The starting design was an 81-residue helical minibinder modelled against a MaoC-like domain-containing protein from Pseudomonadota.

Target sequence: MIYWEDVALDVPRESVQSYLLTADNIKGFASEWDPFPPHVDEAAAARSPIGQLFAAGVHLLSITIRLSHTVKSEETSTIAGRGWDKLRFRQPGVVGDELRVRITHIERQAGSRPERGVLISRFELFNQRAEVLVSFDNNVVMLRREPAPA

Starting design: SEELEAAKEVVRFVASMGSEADYFFTGPEYRRLLRAAVERLADEGFDEEAADRFFELLDAGDEEDDEEKKELLRRIAEAIQ

Structure prediction before any mutation:
């Protein structure tokens, strides 16, 4: 088990699995969850300023979380999630993109309790050309190995 | 004109994208397309004040201003109605 103090900062780790965007999975996901015409209708997408079918932003987020479970890591002392910050949609995901996720622990913050700390981790979904499609900071509360001094 | 109508379509589209409008503030190709559309509308007199502020924020490239960029695009989209 790794505690808050033990987490290596600024060391990116990548998912071992990837996700291939296809016309079928883009349209299938968006038809259920975000039926914006350029996500479900190739003709509408071709007429749009993006110019082609592209995945819903929420589809990209779902892929990011799914792939994050395949990032090799040691068991952590995580107690709870505290949400996301700095969510940015940086580039559309298009048919043929092969996506992976990269997680980098970027900051430790003191918690309000002496036995706890907050870990900030940057999640980045990127394609086969190393272009980042989505990024956000994930915040979790972890146990400390040793309580903060009084 | 055909060019003017295309510019209106770009701004209306981006104004309708919600959070995905972000694509048009960072990607070089999409950012260039959006900038040209706003320039064309400003040349026709559509909310020149909003356009000037928008260019200022877009050129600065600060992601913390992206919500203001979206608000300015909504203003411009309303002006072309």
């Amino acid at each position: 088990m790794i505690y808050w103090e033990d987490v290596a900062l600024d060391v990116p780790r990548e998912s071992v699995q990837s996700y291939l965007l296809t016309a079928d999975n883009i349209k299938g996901f968006a038809s259920e969850w975000d039926p914006f015409p350029p996500h479900v209708d190739e003709a509408a997408a071709a007429r749009s300023p993006i110019g082609q079918l592209f995945a819903a932003g929420v589809h990209l987020l779902s892929i990011t979380i799914r792939l994050s479970h395949t990032v090799k890591s040691e068991e952590t002392s995580t107690i709870a999630g505290r949400g996301w910050d700095k969510l940015r949609f940086r580039q559309p995901g298009v048919v043929g993109d092969e996506l992976r996720v990269r997680i980098t622990h970027i900051e430790r913050q003191a918690g309000s309790r002496p036995e706890r700390g907050v870990l900030i981790s940057r999640f980045e979904l990127f394609n086969q050309r190393a272009e980042v499609l989505v990024s956000f900071d994930n915040n979790v509360v972890m146990l400390r190995r040793e309580p903060a001094p009084a | 004109s055909e060019e003017l109508e295309a510019a209106k379509e770009v701004v209306r589209f981006v104004a309708s994208m919600g959070s995905e409008a972000d694509y048009f503030f960072t990607g070089p190709e999409y950012r260039r397309l959006l900038r040209a559309a706003v320039e064309r509308l400003a040349d026709e007199g559509f909310d020149e004040e909003a356009a000037d502020r928008f260019f200022e924020l877009l050129d600065a490239g600060d992601e913390e201003d992206d919500e203001e960029k979206k608000e300015l695009l909504r203003r411009i989209a309303e002006a072309i109605q």

All structures and effects described here are computational, with each outcome decided by a model's prediction and none by an assay.

On binder helix 1, F13 lay against target F36, P38, S48, P49 and I50, while M17 met target F54. On helix 2, E20 hydrogen-bonded to target H39 and the G57 backbone, despite lying near the target's acidic D34. Binder Y23 rested against target F54 and the F89 to P92 stretch, making a backbone hydrogen bond with F89. The binder's F24, Y30 and L33 covered the target surface around P49, I50 and P92, and its E63 and D66 on helix 5 formed salt bridges in the target's R88/R90 patch. This design was the first reference, the best so far against which each mutant was compared.

The first mutant combined E20F, Y23L and D66E, and predicted affinity decreased sharply. No reliable pose emerged. Phenylalanine cannot make the side-chain hydrogen bonds of binder E20, and leucine lacks the broad ring of Y23, so either substitution could have contributed.

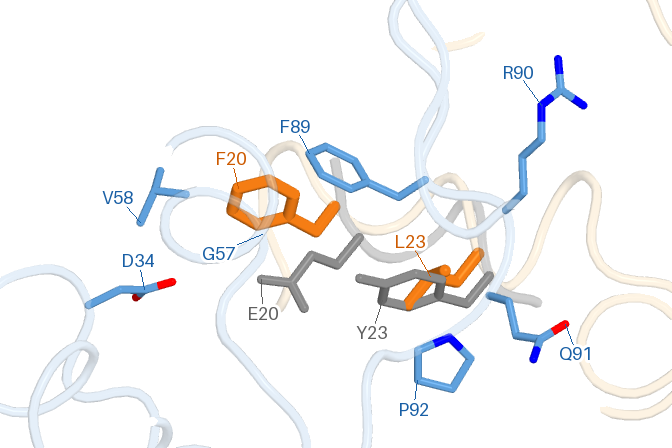
Y23L and E20F near target D34, G57 and F89, with old side chains gray, new ones orange and target residues blue. Here and below, any dashes link polar atoms that lie close in one sampled model; a bond that most other predictions lack is treated as absent in the text.

F13L, Y23V and F24L together gave a large decrease in predicted affinity. Binder L13 no longer reached target P49 or I50, V23 lost target F54, and L24 lost target I50. New contacts elsewhere, including a salt bridge from binder E9 to target R47, apparently could not make up for the missing rings.

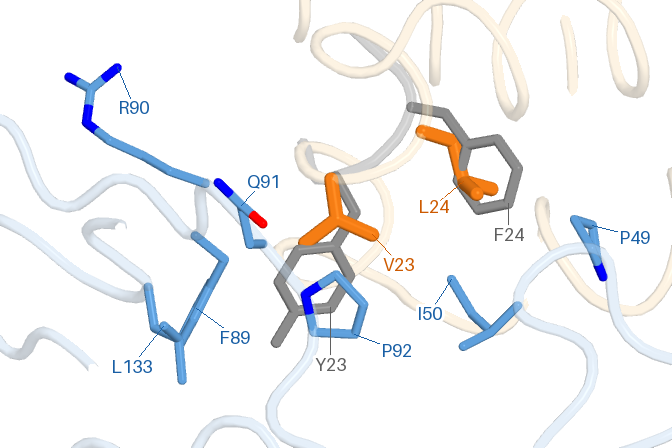
Y23V and F24L with target P49, I50, F89 and P92.

With F13D, M17L, D22Y and Y30W, predicted affinity decreased steeply. The model could not place this binder with confidence. One likely problem was the charged aspartate, put where binder F13 had covered a largely nonpolar patch.

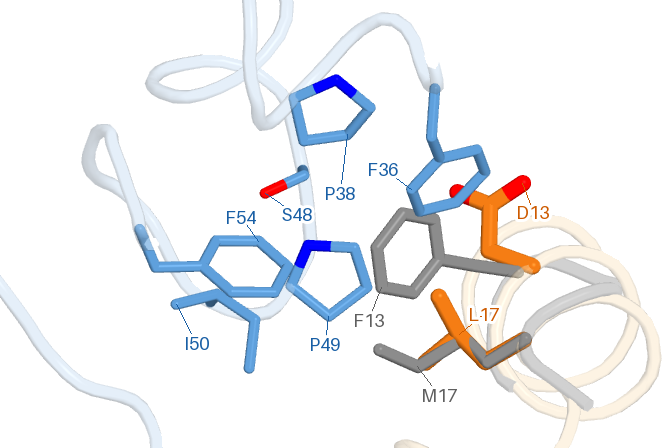
F13D and M17L laid onto the reference pose, near target F36, P49 and F54.

The next mutant carried F13Y, E20S and Y30L, and its predicted affinity decreased greatly. Its pose was uncertain. Serine is probably too short to reach both target H39 and G57, and tyrosine brought a hydroxyl to a nonpolar site.

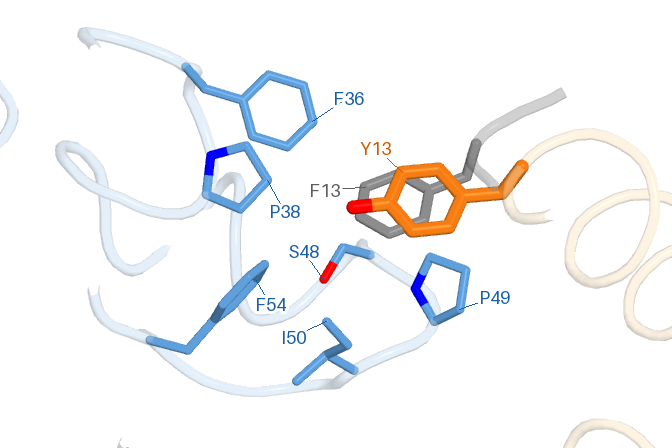
F13Y with target F36, P38, P49 and I50.

T26S, G27A and Y30L increased predicted affinity. Binder S26 touched target R90 but lacked the threonine's hydrogen bond to its backbone, while A27 gained a backbone hydrogen bond with that arginine. L30 kept the tyrosine's contacts with target I50 and P92, and binder M17 now reached target F36. The smaller side chains at 26 and 30 may have let the binder settle better. All three substitutions entered the reference.

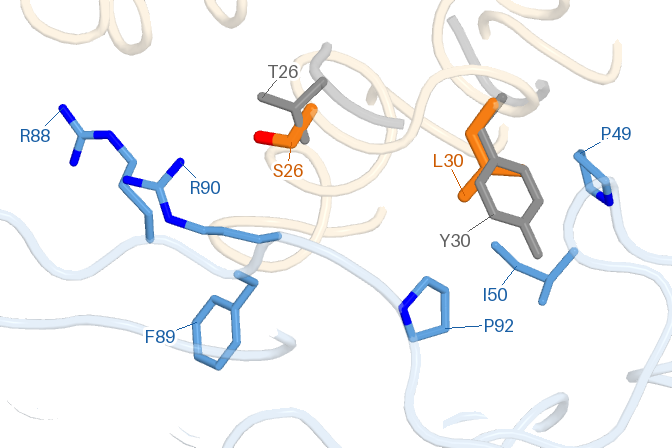
Y30L and T26S near target I50, R90 and P92.

Predicted affinity decreased markedly when E20S, S26N, A27R and E63D were added. No dependable pose was found. Besides shortening binder E20, this mutant put a positive charge beside target R90 and shortened the acid that had bridged target R88 and R90, all plausibly unfavorable.

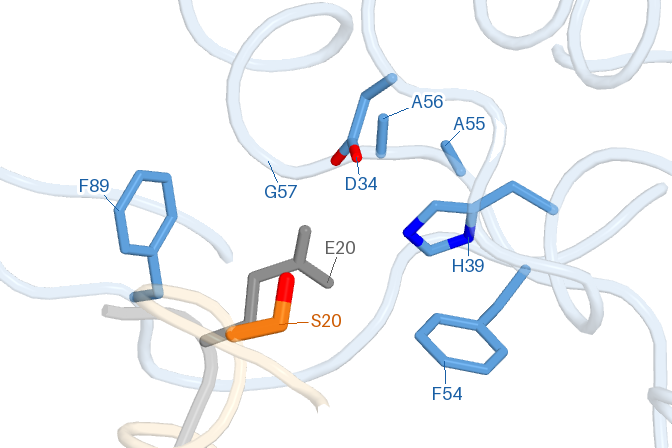
E20S with target D34, H39 and G57.

D22Q, R40V, E64D and K70I brought an increase in predicted affinity. Binder Q22 kept the aspartate's contacts with target R88 and F89, and D64 formed a salt bridge with target R88, which E64 had only grazed. Binder S26 gained a hydrogen bond to the target R90 backbone as A27 lost its own, and V10 eased away from target P49. Neither V40 nor I70 made steady target contact, but replacing two basic residues may have suited the arginine patch, as may the new salt bridge. This mutant became the reference.

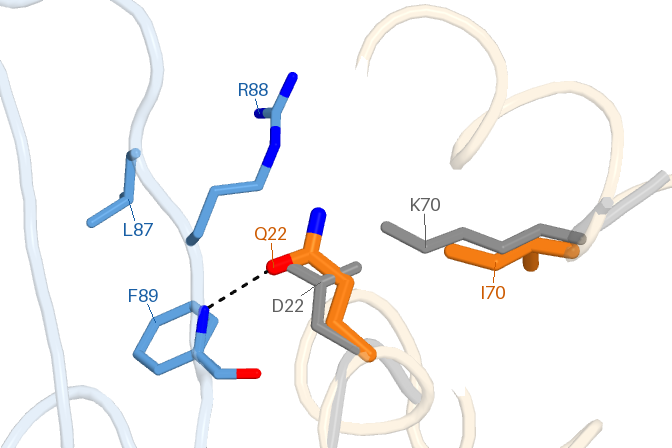
D22Q and K70I, with target L87, R88 and F89.

For F13K, Q22K, A27L and L30N, the predicted decrease in affinity was large. The binding pose was unresolved. Polar side chains had replaced the binder's hydrophobic F13 and L30, and K22 probably faced repulsion from target R88.

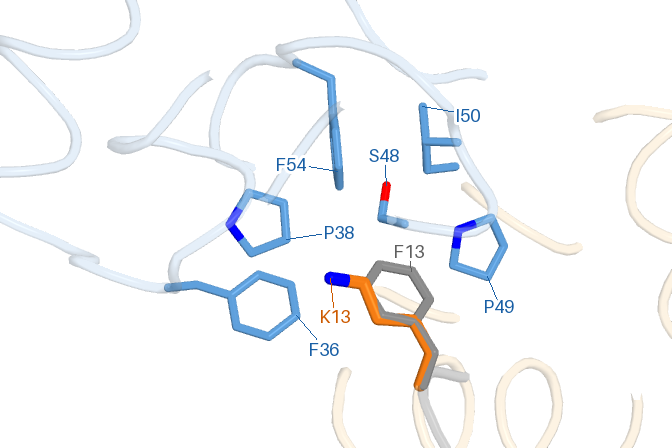
F13K laid onto the reference pose, near target F36, P38 and P49.

A mutant with S16I, A27G, L30Y and G61D decreased predicted affinity. Binder I16 gained contact with target F36 while M17 lost it, and G27 and D61 had no lasting target contact. Y30 met target I50 and P92 just as leucine had, so the contacts offer little explanation.

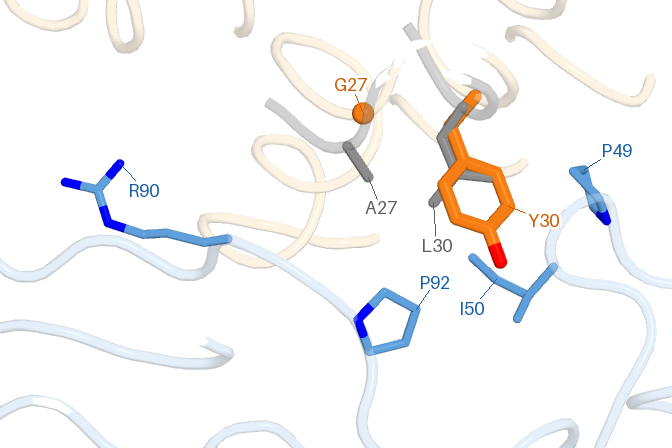
L30Y and A27G near target I50, R90 and P92.

F13E, M17K and Q22I caused a steep decrease in predicted affinity. The model settled on no convincing pose. Charges at binder positions 13 and 17 would likely be costly to bury against target F36, P49 and F54.

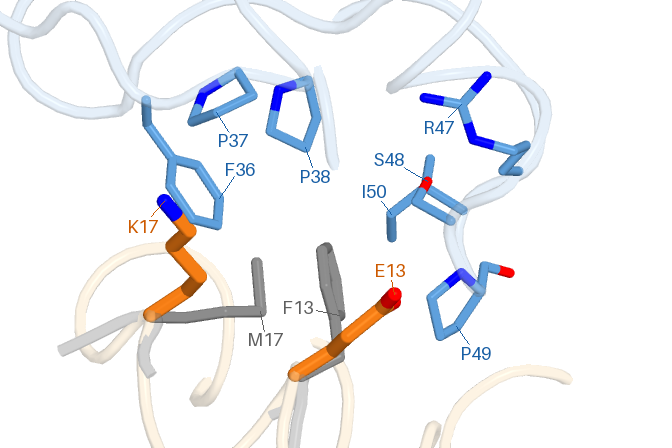
F13E and M17K laid onto the reference pose, near target F36, P38 and P49.

Combining V10M, E20L, L33V and D64E decreased predicted affinity substantially. Binder L20 lay against target F89, without the hydrogen bonds to target H39 and G57. Binder M10 reached target P49, but V33 fell short of it, and E64 lost the salt bridge to target R88. The added nonpolar contacts seemed a poor exchange for these polar ones.

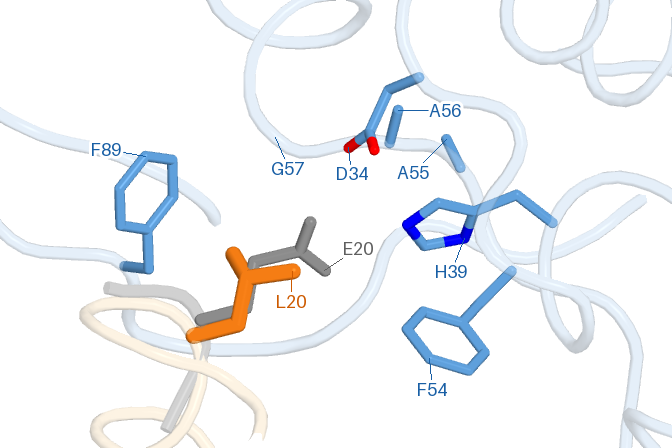
E20L with target H39, G57 and F89.

With M17H, E20S, A27W and D66Y, predicted affinity decreased heavily. There was no trustworthy pose to inspect. Losing the acids that had engaged target H39 and R88 is one possible cause.

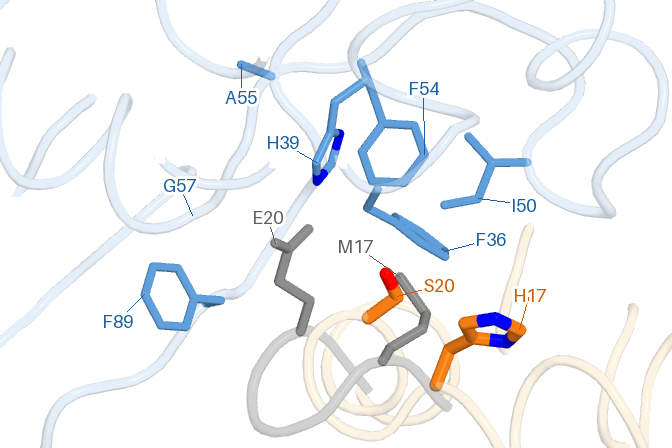
E20S and M17H near target F36, H39, F54 and G57.

The mutant bearing E20Q, F24L and E63M showed a large predicted decrease in affinity. Binder Q20 kept the hydrogen bonds to target H39 and G57, but L24 only brushed target P49 and I50. M63 touched target R88 and R90 without a charge to pair with them, and the salt bridge from binder D66 also went. Binder F13 lost target I50, and M17 lost target F36. Keeping the hydrogen bonds at position 20 was apparently not enough.

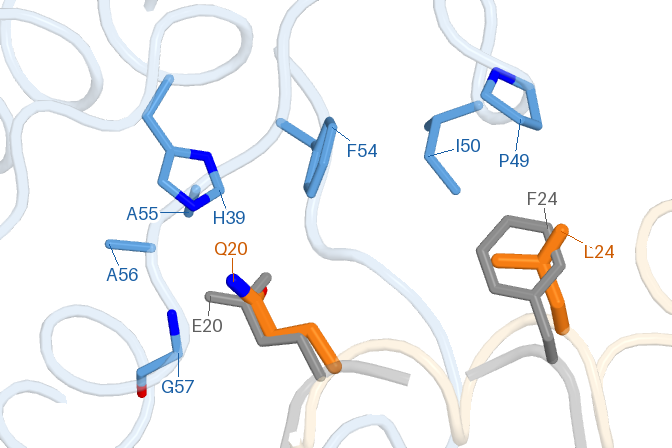
E20Q and F24L near target H39, P49, I50 and G57.

F24Y, A27E and L33G led to a decrease in predicted affinity. Binder Y24 kept target I50 but lost P49, as did the side-chain-free G33 lose its hold on that proline. Binder E27 touched target Q91 without forming a salt bridge to R90. Although binder V10 regained target P49, thinner cover over the proline may explain the result.

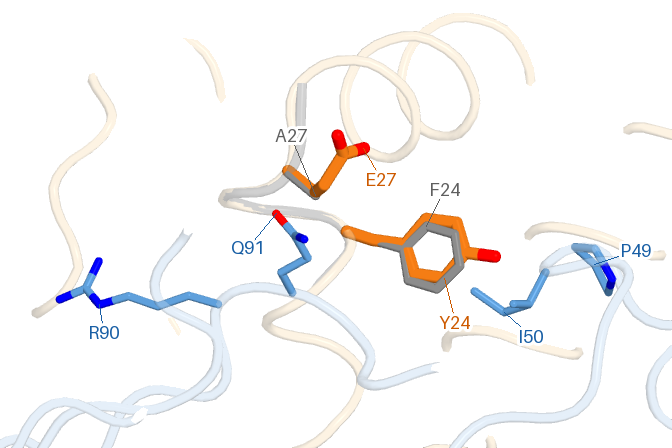
F24Y and A27E with target P49, I50, R90 and Q91.

Predicted affinity decreased sharply with S16Q, Q22D and Y23W. Binder Q16 took over target F36 from M17, and D22 lost contact with target R88. W23 reached further, to target G57, but exchanged the backbone hydrogen bond with target F89 for a bond to the Q91 backbone. Binder A27 also replaced S26 in bonding to target R90, suggesting that the larger ring had shifted this segment.

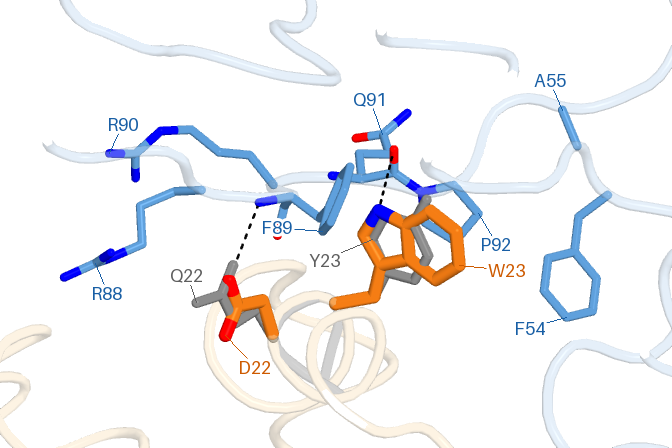
Y23W and Q22D near target F54, R88, F89 and Q91.

F13I, S26W, L30Y and D64Q decreased predicted affinity. Binder I13 retained only target P49 from the phenylalanine's patch, though V10 and V14 also met that proline. Y30 kept the leucine's partners, W26 lost the hydrogen bond to target R90, and Q64 could not form the salt bridge to target R88. Any of these losses could have mattered.

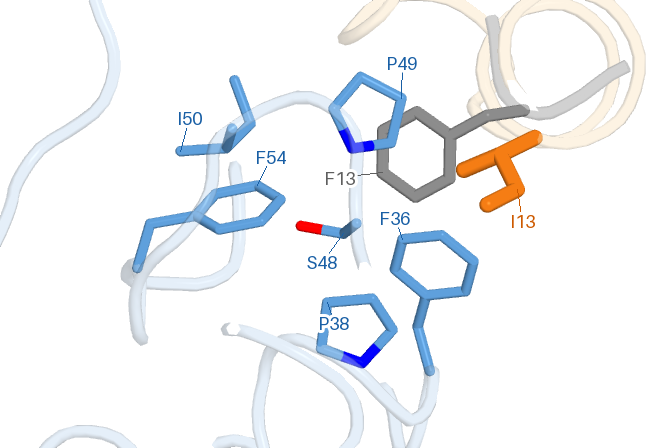
F13I with target F36, P38, P49 and I50.

A large decrease in predicted affinity followed V10I, Q22F, Y23F and A27Y. Binder F23 preserved the tyrosine's contacts, I10 met target P49, and Y27 met target Q91. However, F22 lost the hydrogen bond and contact with target F89, and binder E63 lost its salt bridge to target R88. Bulk at position 22 may have disturbed this edge of the site.

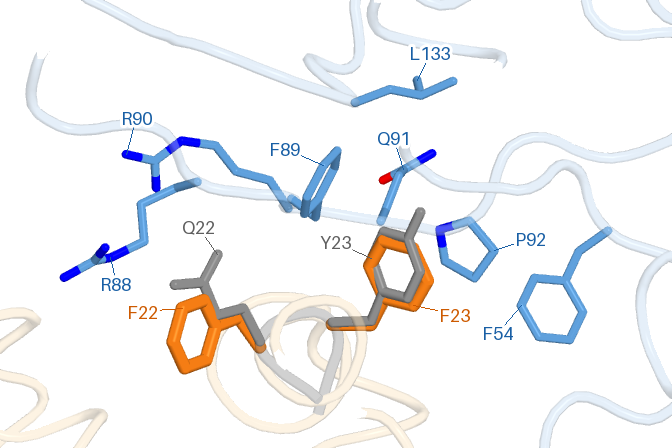
Y23F and Q22F near target F54, R88 and F89.

With E20W, L30V, L33V and E63D, predicted affinity decreased greatly. The pose was again unreliable. Tryptophan probably fitted poorly in the polar site of binder E20, and the other substitutions all shortened contacting side chains.

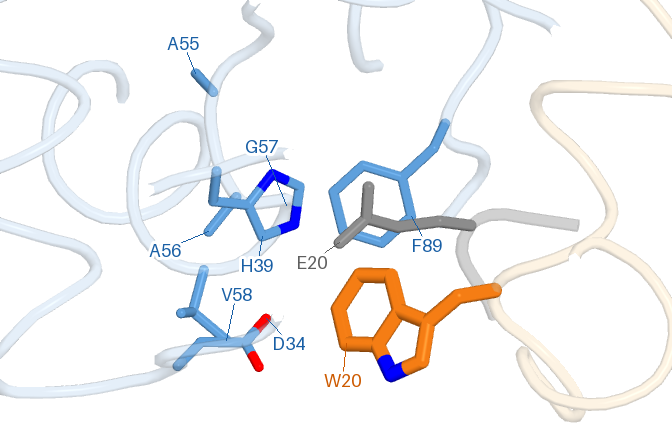
E20W with target D34, H39 and G57.

F13Y, S19V and E20N produced a steep predicted decrease in affinity. Binder V19 stayed against target F89, but Y13 lost target P38 and I50, and M17 lost target F36 and F54. N20 made neither of the glutamate's hydrogen bonds, probably because it was too short.

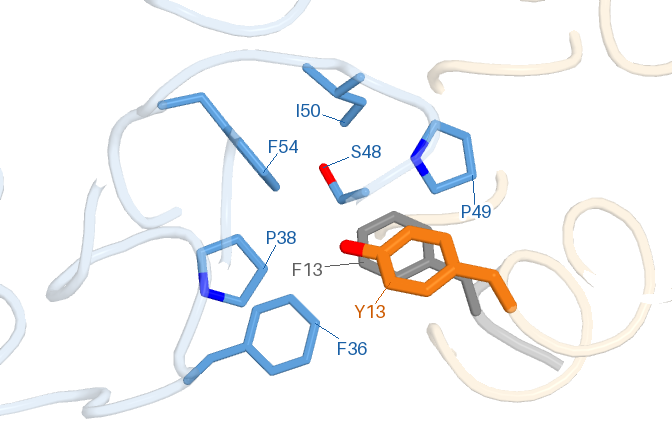
F13Y near target F36, P38, S48 and P49.

The best design overall carried T26S, G27A and Y30L together with D22Q, R40V, E64D and K70I. Its predicted affinity was far higher than the starting design's, and its interface was modelled with confidence.

Final design: SEELEAAKEVVRFVASMGSEAQYFFSAPELRRLLRAAVEVLADEGFDEEAADRFFELLDAGDEDDDEEKIELLRRIAEAIQ

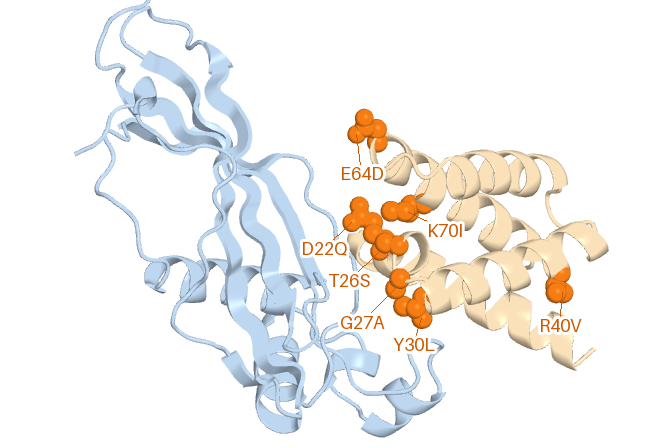
The final complex, with the target pale blue, the binder pale orange and side chains that differ from the start as orange spheres.

No substitution was tested alone, so the preferences at individual positions are inferences. The predictions favor hydrophobic cover of the target's F36, P38, P49, I50, F54 and P92. In the binder, that meant phenylalanine at 13 and 24, methionine at 17, tyrosine at 23 and leucine at 30 and 33. They also favor glutamate at binder position 20, long enough to hydrogen-bond to target H39 and G57. Every mutant that replaced binder F13, E20 or Y23 had lower predicted affinity.

Along target R88 to R90, the predictions favor hydrogen bonds to the backbone from binder Q22, Y23 and S26, a small residue at 27, and the acidic E63, D64 and D66 facing the arginines. They argue against charges on the hydrophobic patch, shrinking the aromatic anchors, short or nonpolar residues at binder position 20, bulky rings at 22, 26 or 27, and added positive charge near the target's arginines.